# Reading the interface of a minibinder against a Clostridium tetraphosphatase

The target was bis(5'-nucleosyl)-tetraphosphatase (symmetrical) from Clostridium: MLSIEEMNLYLKSNLLEKRYMHTLGVADTAKRLAKLNGVSEKKAEIAGLAHDVAKNLSIDKMREMMKENNVIISEIEEKNMNLWHSIVAPIEAKDKLGIDDDEILDAIRWHTTGKEDMSTLTKIIYIADMIEPGRNFDGVDEIRRTTFNNLDKGVYFGLTSSIKILLARNLLIDENTIKARNYFLFNPEFKL

The starting design was a 63-residue minibinder: NENAKSYGQFQTIADQQDAMFDAIAILKGEYKFDGDSTEEEKEEMKEIAEYVYNDFKEWLASQ

Co-folded model of the target and the binder:
Amino acid sequence: MLSIEEMNLYLKSNLLEKRYMHTLGVADTAKRLAKLNGVSEKKAEIAGLAHDVAKNLSIDKMREMMKENNVIISEIEEKNMNLWHSIVAPIEAKDKLGIDDDEILDAIRWHTTGKEDMSTLTKIIYIADMIEPGRNFDGVDEIRRTTFNNLDKGVYFGLTSSIKILLARNLLIDENTIKARNYFLFNPEFKL
Amino acid sequence: NENAKSYGQFQTIADQQDAMFDAIAILKGEYKFDGDSTEEEKEEMKEIAEYVYNDFKEWLASQ
């Protein structure tokens, strides 16, 4: 596995400057949330740095990677190429960054849609991508405040906001986002 | 262009911002393409960027 310094050098040279700055914001936000929620700050930093490792890859390259690695994707994923960077990110993270920790790989795989029964690390990366300091959309400050006060509430509101915008724009909704949100509501300990 | 429509899909408001930043960078000629990218792939990405940019503008106008 590359050191954090080596990962930064690789990412800085391979990502657009604004994308690299976003990646730094995610890593820092993820570290802060990890400390507050009793998970490894180092794993959160690595997962935040690596989450967009495949973001500069071409369509044809990602299709080739999925074929060579026998990756099976859903009909919704076939029609939503913005998900492909997260689908191939575990492959790219292993090959280019030497990451083989399954907890980190799961967090980067599911950082865009969420999934049912996310680990705490996956919840952290999901929401850090949405609330890092460079994000500027209506309602982001409330999601930030909620997340730092209670991770699960922040993630739930992030999932809810995502579904609302997809409905408003008449776009496909990935089933995993719906399952992730319902998972919180099935938990009797989860309080709004 | 079916690829442009597929890139016009997104899953979160963060994805929408990401798609717009990438589209603008491509249209400005500032995008850092993968080293293996062909000229045909770069041209397709410019078409996608134009679609994404115009789709978002149309949506804003409809709000």
């Amino acid at each position: 596995m590359l050191s954090i310094e080596e990962m930064n050098l690789y990412l800085k040279s391979n990502l657009l400057e604004k994308r690299y700055m976003h990646t730094l914001g995610v890593a820092d936000t993820a570290k802060r949330l990890a400390k507050l929620n009793g998970v490894s700050e180092k794993k959160a930093e690595i997962a935040g740095l690596a989450h967009d490792v495949a973001k500069n890859l071409s369509i044809d390259k990602m299709r080739e990677m999925m074929k060579e690695n026998n990756v099976i994707i859903s009909e919704i994923e076939e029609k939503n190429m913005n998900l492909w960077h997260s689908i191939v990110a575990p492959i790219e993270a292993k090959d280019k960054l030497g990451i083989d920790d399954d907890e980190i790989l799961d967090a980067i795989r599911w950082h865009t849609t969420g999934k049912e029964d996310m680990s705490t690390l996956t919840k952290i990366i999901y929401i850090a991508d949405m609330i890092e300091p460079g994000r500027n959309f209506d309602g982001v400050d409330e999601i930030r405040r909620t997340t730092f006060n209670n991770l699960d509430k922040g993630v739930y509101f992030g999932l809810t906001s995502s579904i609302k915008i997809l409905l408003a724009r008449n776009l496909l909704i990935d089933e995993n986002t719906i399952k992730a949100r319902n998972y919180f509501l099935f938990n009797p300990e989860f309080k709004l | 262009n079916e690829n442009a429509k597929s890139y016009g899909q997104f899953q979160t408001i963060a994805d929408q911002q990401d798609a717009m930043f990438d589209a603008i960078a491509i249209l400005k000629g500032e995008y850092k393409f993968d080293g293996d990218s062909t000229e045909e792939e770069k041209e397709e990405m410019k078409e996608i960027a134009e679609y994404v940019y115009n789709d978002f503008k149309e949506w804003l106008a409809s709000q």

The binder's first helix lay against target I59 and M81, and the following loop reached target L83, L171 and L172. Helix 2 ran from target F137 to a basic patch formed by target K18, R19 and R135. A second loop and helix 3 added further contacts, including some with target R169.

All structures and binding outcomes here were computed, and none came from an assay. Each mutant was compared with its parent, the best design at that point.

## Helices 1 and 2 and their surroundings

S6R+E30H was predicted to leave binding about the same and was not kept. In helix 1, S6 had hydrogen-bonded to the backbone of target K79, N80 and M81. Arginine gave up those side-chain bonds and approached the like-charged target R63, but added packing on K79, perhaps in compensation. Binder loop position 30 only grazed target L16 with either residue.

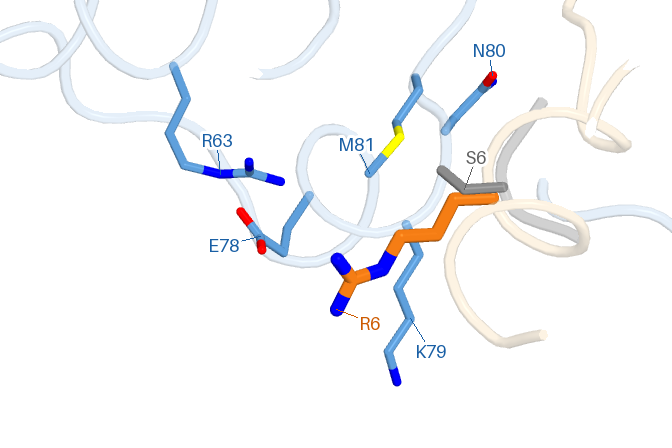
S6R near target R63 and E78 to M81, with the old side chain gray, the new one orange and target residues blue. In every panel, a dashed line is a polar contact in that particular model; the text counts only contacts that most of the models share.

G8A+I13P was predicted to improve binding and became the parent. At the start of helix 2, I13 had rested on target F137 alone, whereas proline also reached target S161, S162 and I165. Proline suits a helix's first turn, so it may have steadied the backbone while fitting this surface. A8 in helix 1 made little contact, but alanine favors a helix more than glycine does and could also have contributed.

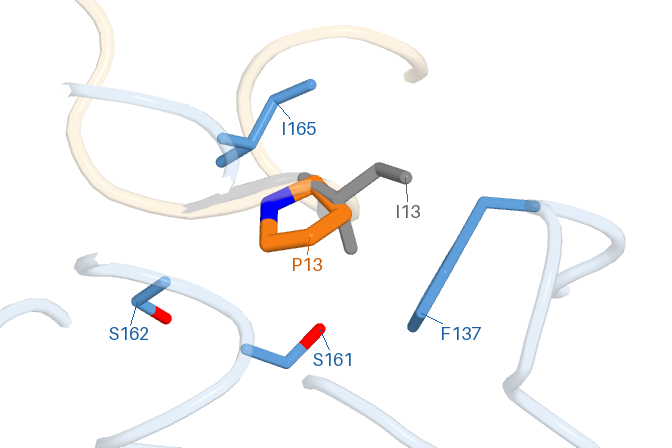
I13P beside target F137, S161, S162 and I165.

With A25V+E44R, predicted binding hardly moved, and the parent stayed. V25 in helix 2 settled against target L16, and R44 in helix 3 formed a salt bridge with target D60. Binder Y7 and Q11 lost hydrogen bonds, which may have offset these gains.

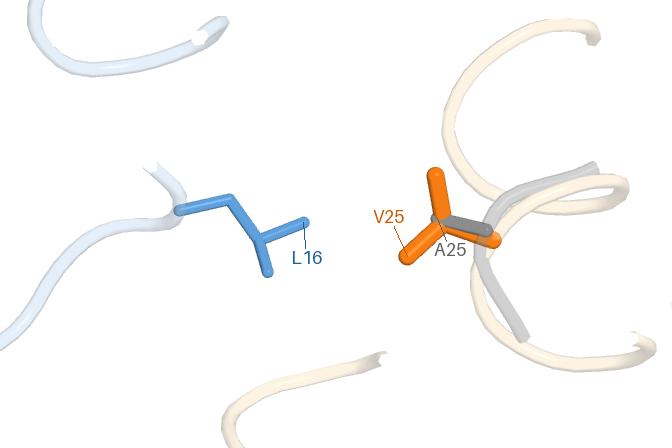
A25V next to target L16.

## The first loop and the basic patch

F10T+Q11A was predicted to impair binding and was dropped. In the binder's first loop, F10 had packed against target I165, R169 and L171, while Q11 touched target L83 and hydrogen-bonded to the backbone of target L172 and D174. Both smaller replacements scarcely reached the surface. Shortening the two neighbors together probably left the loop poorly anchored.

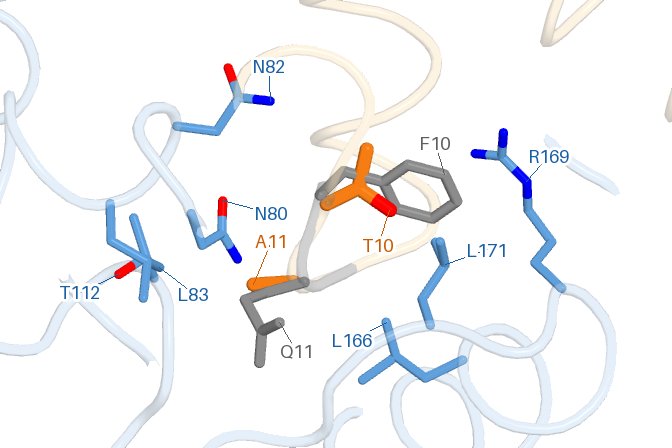
F10T and Q11A among target N80, N82, L83, T112, L166, R169 and L171.

Q9M+F10Q made no clear difference to predicted binding and was set aside. Methionine preserved the packing on target N80 and L172 but could not supply glutamine's hydrogen bond to the L172 backbone. Binder Q10 exchanged aromatic packing for a hydrogen bond to target R169, suggesting that the ring was dispensable.

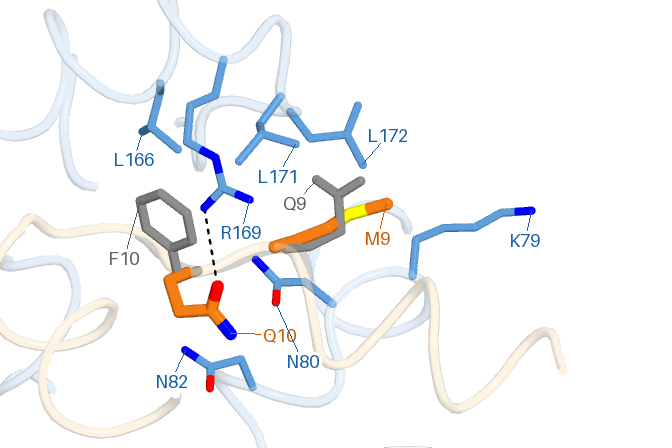
Q9M and F10Q with target residues including N80, R169, L171 and L172.

The single edit F21E was predicted to improve binding and was carried forward. On helix 2, phenylalanine had only brushed target K18, whereas glutamate packed against it. An acid plausibly suited this basic patch better than a nonpolar ring, although E21 formed no salt bridge itself. Nearby, binder D18 gained one with target K55.

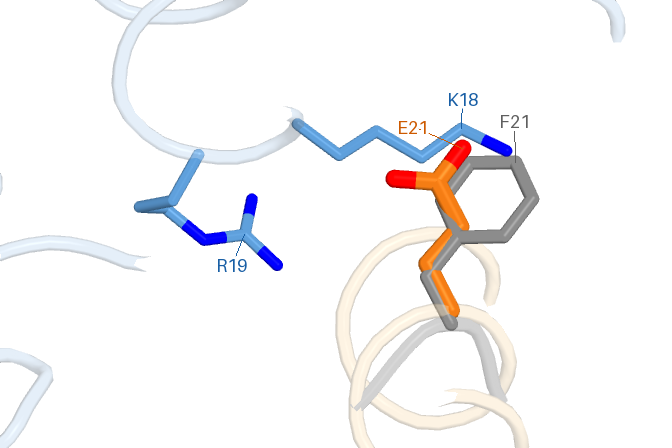
F21E facing target K18 and R19.

Next came F10V+T12S, which was predicted to improve binding and became the parent. Valine made only glancing contacts where the ring had packed, and serine kept target S162 but lost target M130. Between them, binder Q11 shifted its hydrogen bonding from target L172 and D174 to T177. The loop may have settled more comfortably, but the contacts did not clearly explain the gain.

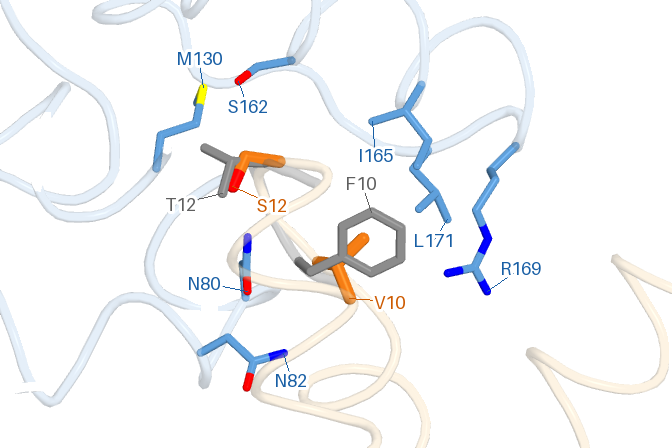
F10V and T12S with target residues including M130, S162, I165, R169 and L171.

S6L+D18E was predicted to impair binding, so neither edit was retained. Leucine removed the hydrogen bonds from the serine hydroxyl to the target backbone, although the S6R mutant had tolerated that loss. E18 in helix 2 kept the salt bridges to target R19 and R135 and added one to target K55, while binder Q9 and A14 lost backbone hydrogen bonds. Either larger side chain may have disturbed the fit.

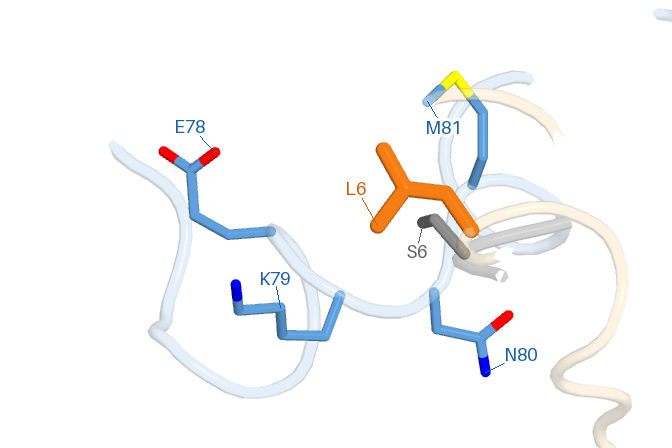
S6L alongside target E78, K79, N80 and M81.

## Both loops and the adjoining helices

For Q11V+F56Q, predicted binding was essentially unchanged, and the parent stood. Valine lost the hydrogen bond to target T177 but still packed on target L83, with target T112 replacing T113 as a neighbor. Alanine had barely reached L83, so packing may have mattered more than polarity at binder position 11. Position 56 in helix 3 remained at the fringe of target R169.

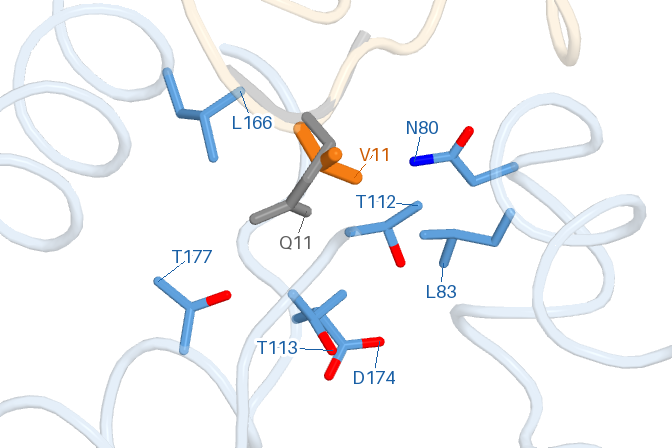
Q11V among target N80, L83, T112, T113, L166, D174 and T177.

D34P was predicted neither to improve nor to impair binding and was not adopted. In the binder's second loop, D34 had touched target L57 and shared a backbone hydrogen bond with target N56. Proline, which has no backbone NH, packed on N56 instead, apparently an even trade.

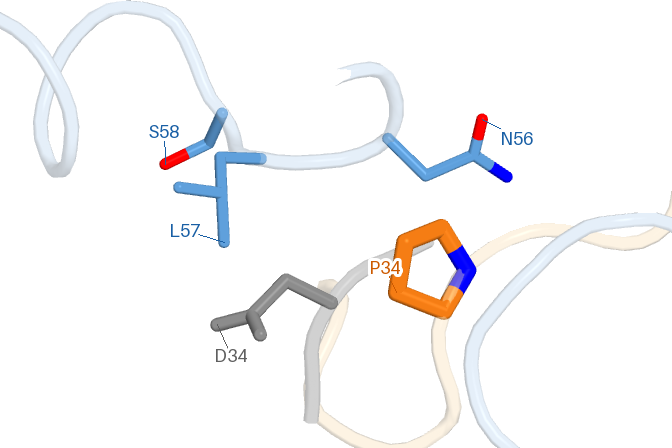
D34P beside target N56, L57 and S58.

Together, D15A+F56I were predicted to improve binding, and both edits entered the parent. In helix 2, alanine largely gave up the contact of D15 with target N82, while binder I56 stayed as peripheral as phenylalanine had been. Binder Q11 moved from target T113 and T177 toward N80, L166 and the L172 backbone. Removing an acid that had no salt bridge to the target may have lowered the cost of shedding water, but neither edit was tested alone.

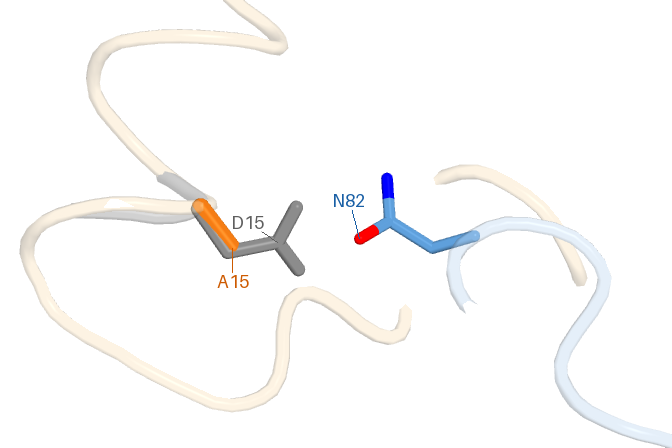
D15A next to target N82.

## The target-facing sides of helices 1 and 2

Y7I+E21Y was predicted to impair binding and was discarded. Isoleucine in helix 1 still lay on target I59 and M81, and Y21 still met target K18, but binder D22 lost its salt bridge to target K55. Given the F21E result, replacing the acid with an aromatic ring was a likely cause, though Y7I could have shared in the cost.

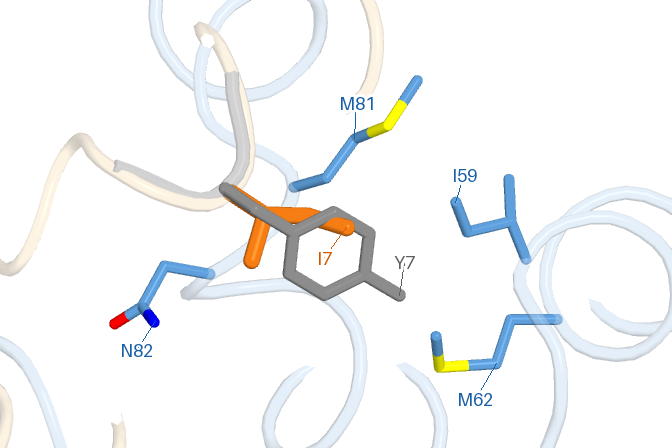
Y7I near target I59, M62, M81 and N82.

The pair D18A+A25F was predicted to impair binding, leaving the parent in place. Alanine erased the salt bridges from binder D18 to target R19 and R135, while F25 extended its packing from target L16 to K18. The lost charge pairs probably outweighed that packing and any relief of repulsion from target D52 and D129, although the bulky ring may have carried its own penalty.

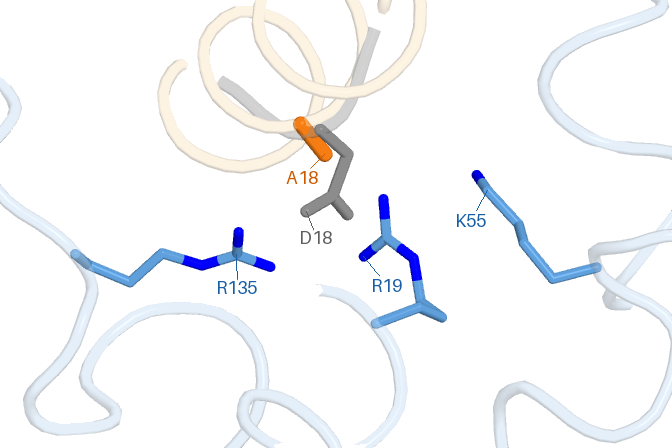
D18A facing target R19, K55 and R135.

Predicted binding held level with N3H+P13A, which was not kept. Histidine in helix 1 touched target I59 and M81 just as asparagine had. Binder A13 retained target F137 but lost S161 and I165. That tolerance cautioned against crediting the earlier G8A+I13P gain to proline's extra packing alone.

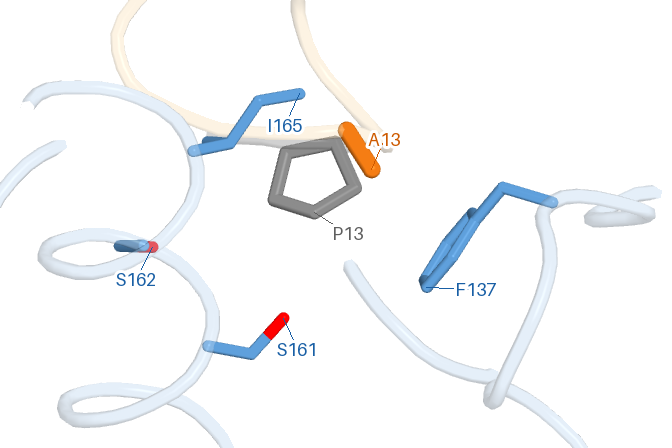
P13A beside target F137, S161, S162 and I165.

## Helix 3 and target R169

D36S+D55E had little predicted effect on binding, and the parent was retained. In helix 3, the longer acid lost the salt bridge to target R169, and binder Q16 lost its hydrogen bond to the same arginine. Binder loop position 36 went from no steady contact to skimming target K61. The polar links to R169 thus appeared to contribute little.

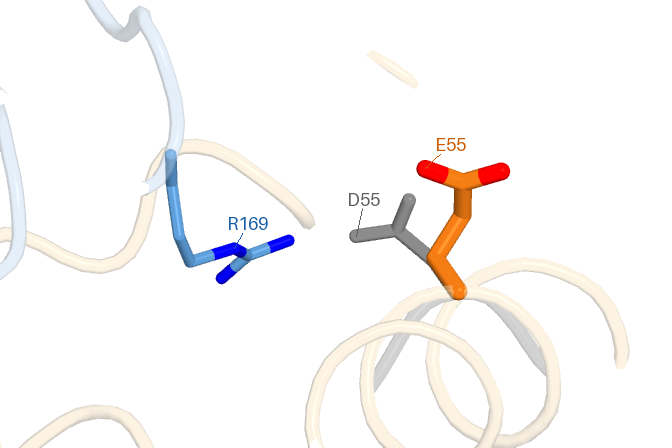
D55E near target R169.

Q16M+W59F left predicted binding much as it was and was not carried forward. Methionine in helix 2 could not keep the hydrogen bond to target R169. Phenylalanine in helix 3 maintained tryptophan's packing on target A168 and R169 and added I165, so a smaller ring seemed sufficient.

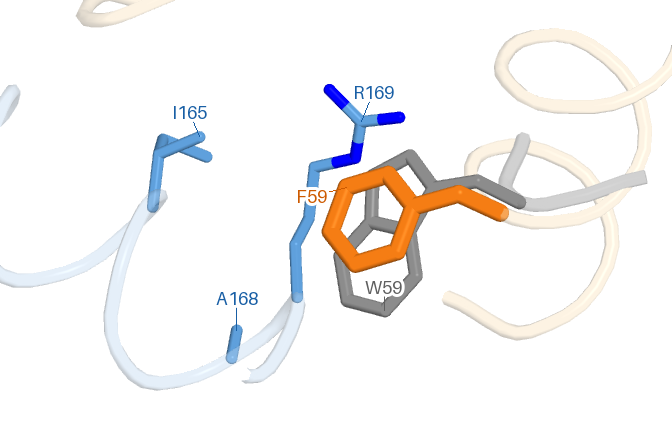
W59F against target I165, A168 and R169.

## The whole interface

The best design carried G8A+F10V+T12S+I13P+D15A+F21E+F56I. It was predicted to bind far better than the start, and its interface was modelled with confidence.

Its sequence was: NENAKSYAQVQSPAAQQDAMEDAIAILKGEYKFDGDSTEEEKEEMKEIAEYVYNDIKEWLASQ

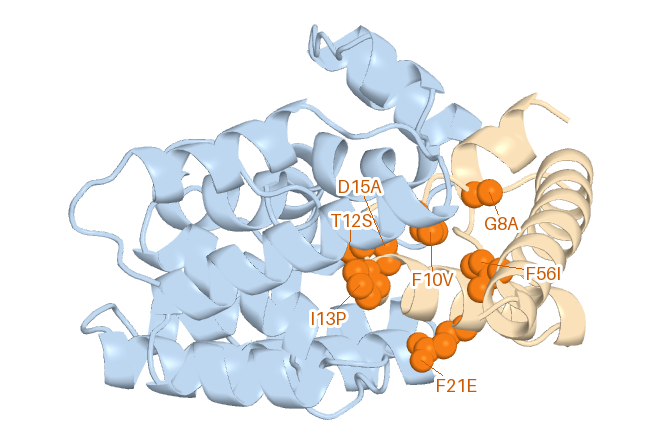
The final complex, with the target pale blue, the binder pale orange and side chains that differ from the start as orange spheres.

The predictions favored an acidic face on binder helix 2: D18 paired with target R19 and R135, D22 with target R19 and K55, and E21 lay against target K18. Only F21E was isolated as an improvement. Earlier in that helix, the favored design placed proline at 13 against target F137 and I165, and a small neutral residue at 15.

In the binder's first loop, the predictions favored compact residues at 10 and 12 around a side chain at 11 large enough to reach target L83, such as glutamine or valine. Binder S6 and Y7 held helix 1 against target M81, while positions 16, 34, 55 and 59 tolerated the substitutions tried.

The predictions argued against an aromatic ring at binder position 21, against trimming 10 and 11 together and, on the evidence of paired edits, against removing or lengthening the acid at 18. Extra contacts alone were an unreliable guide to better predicted binding.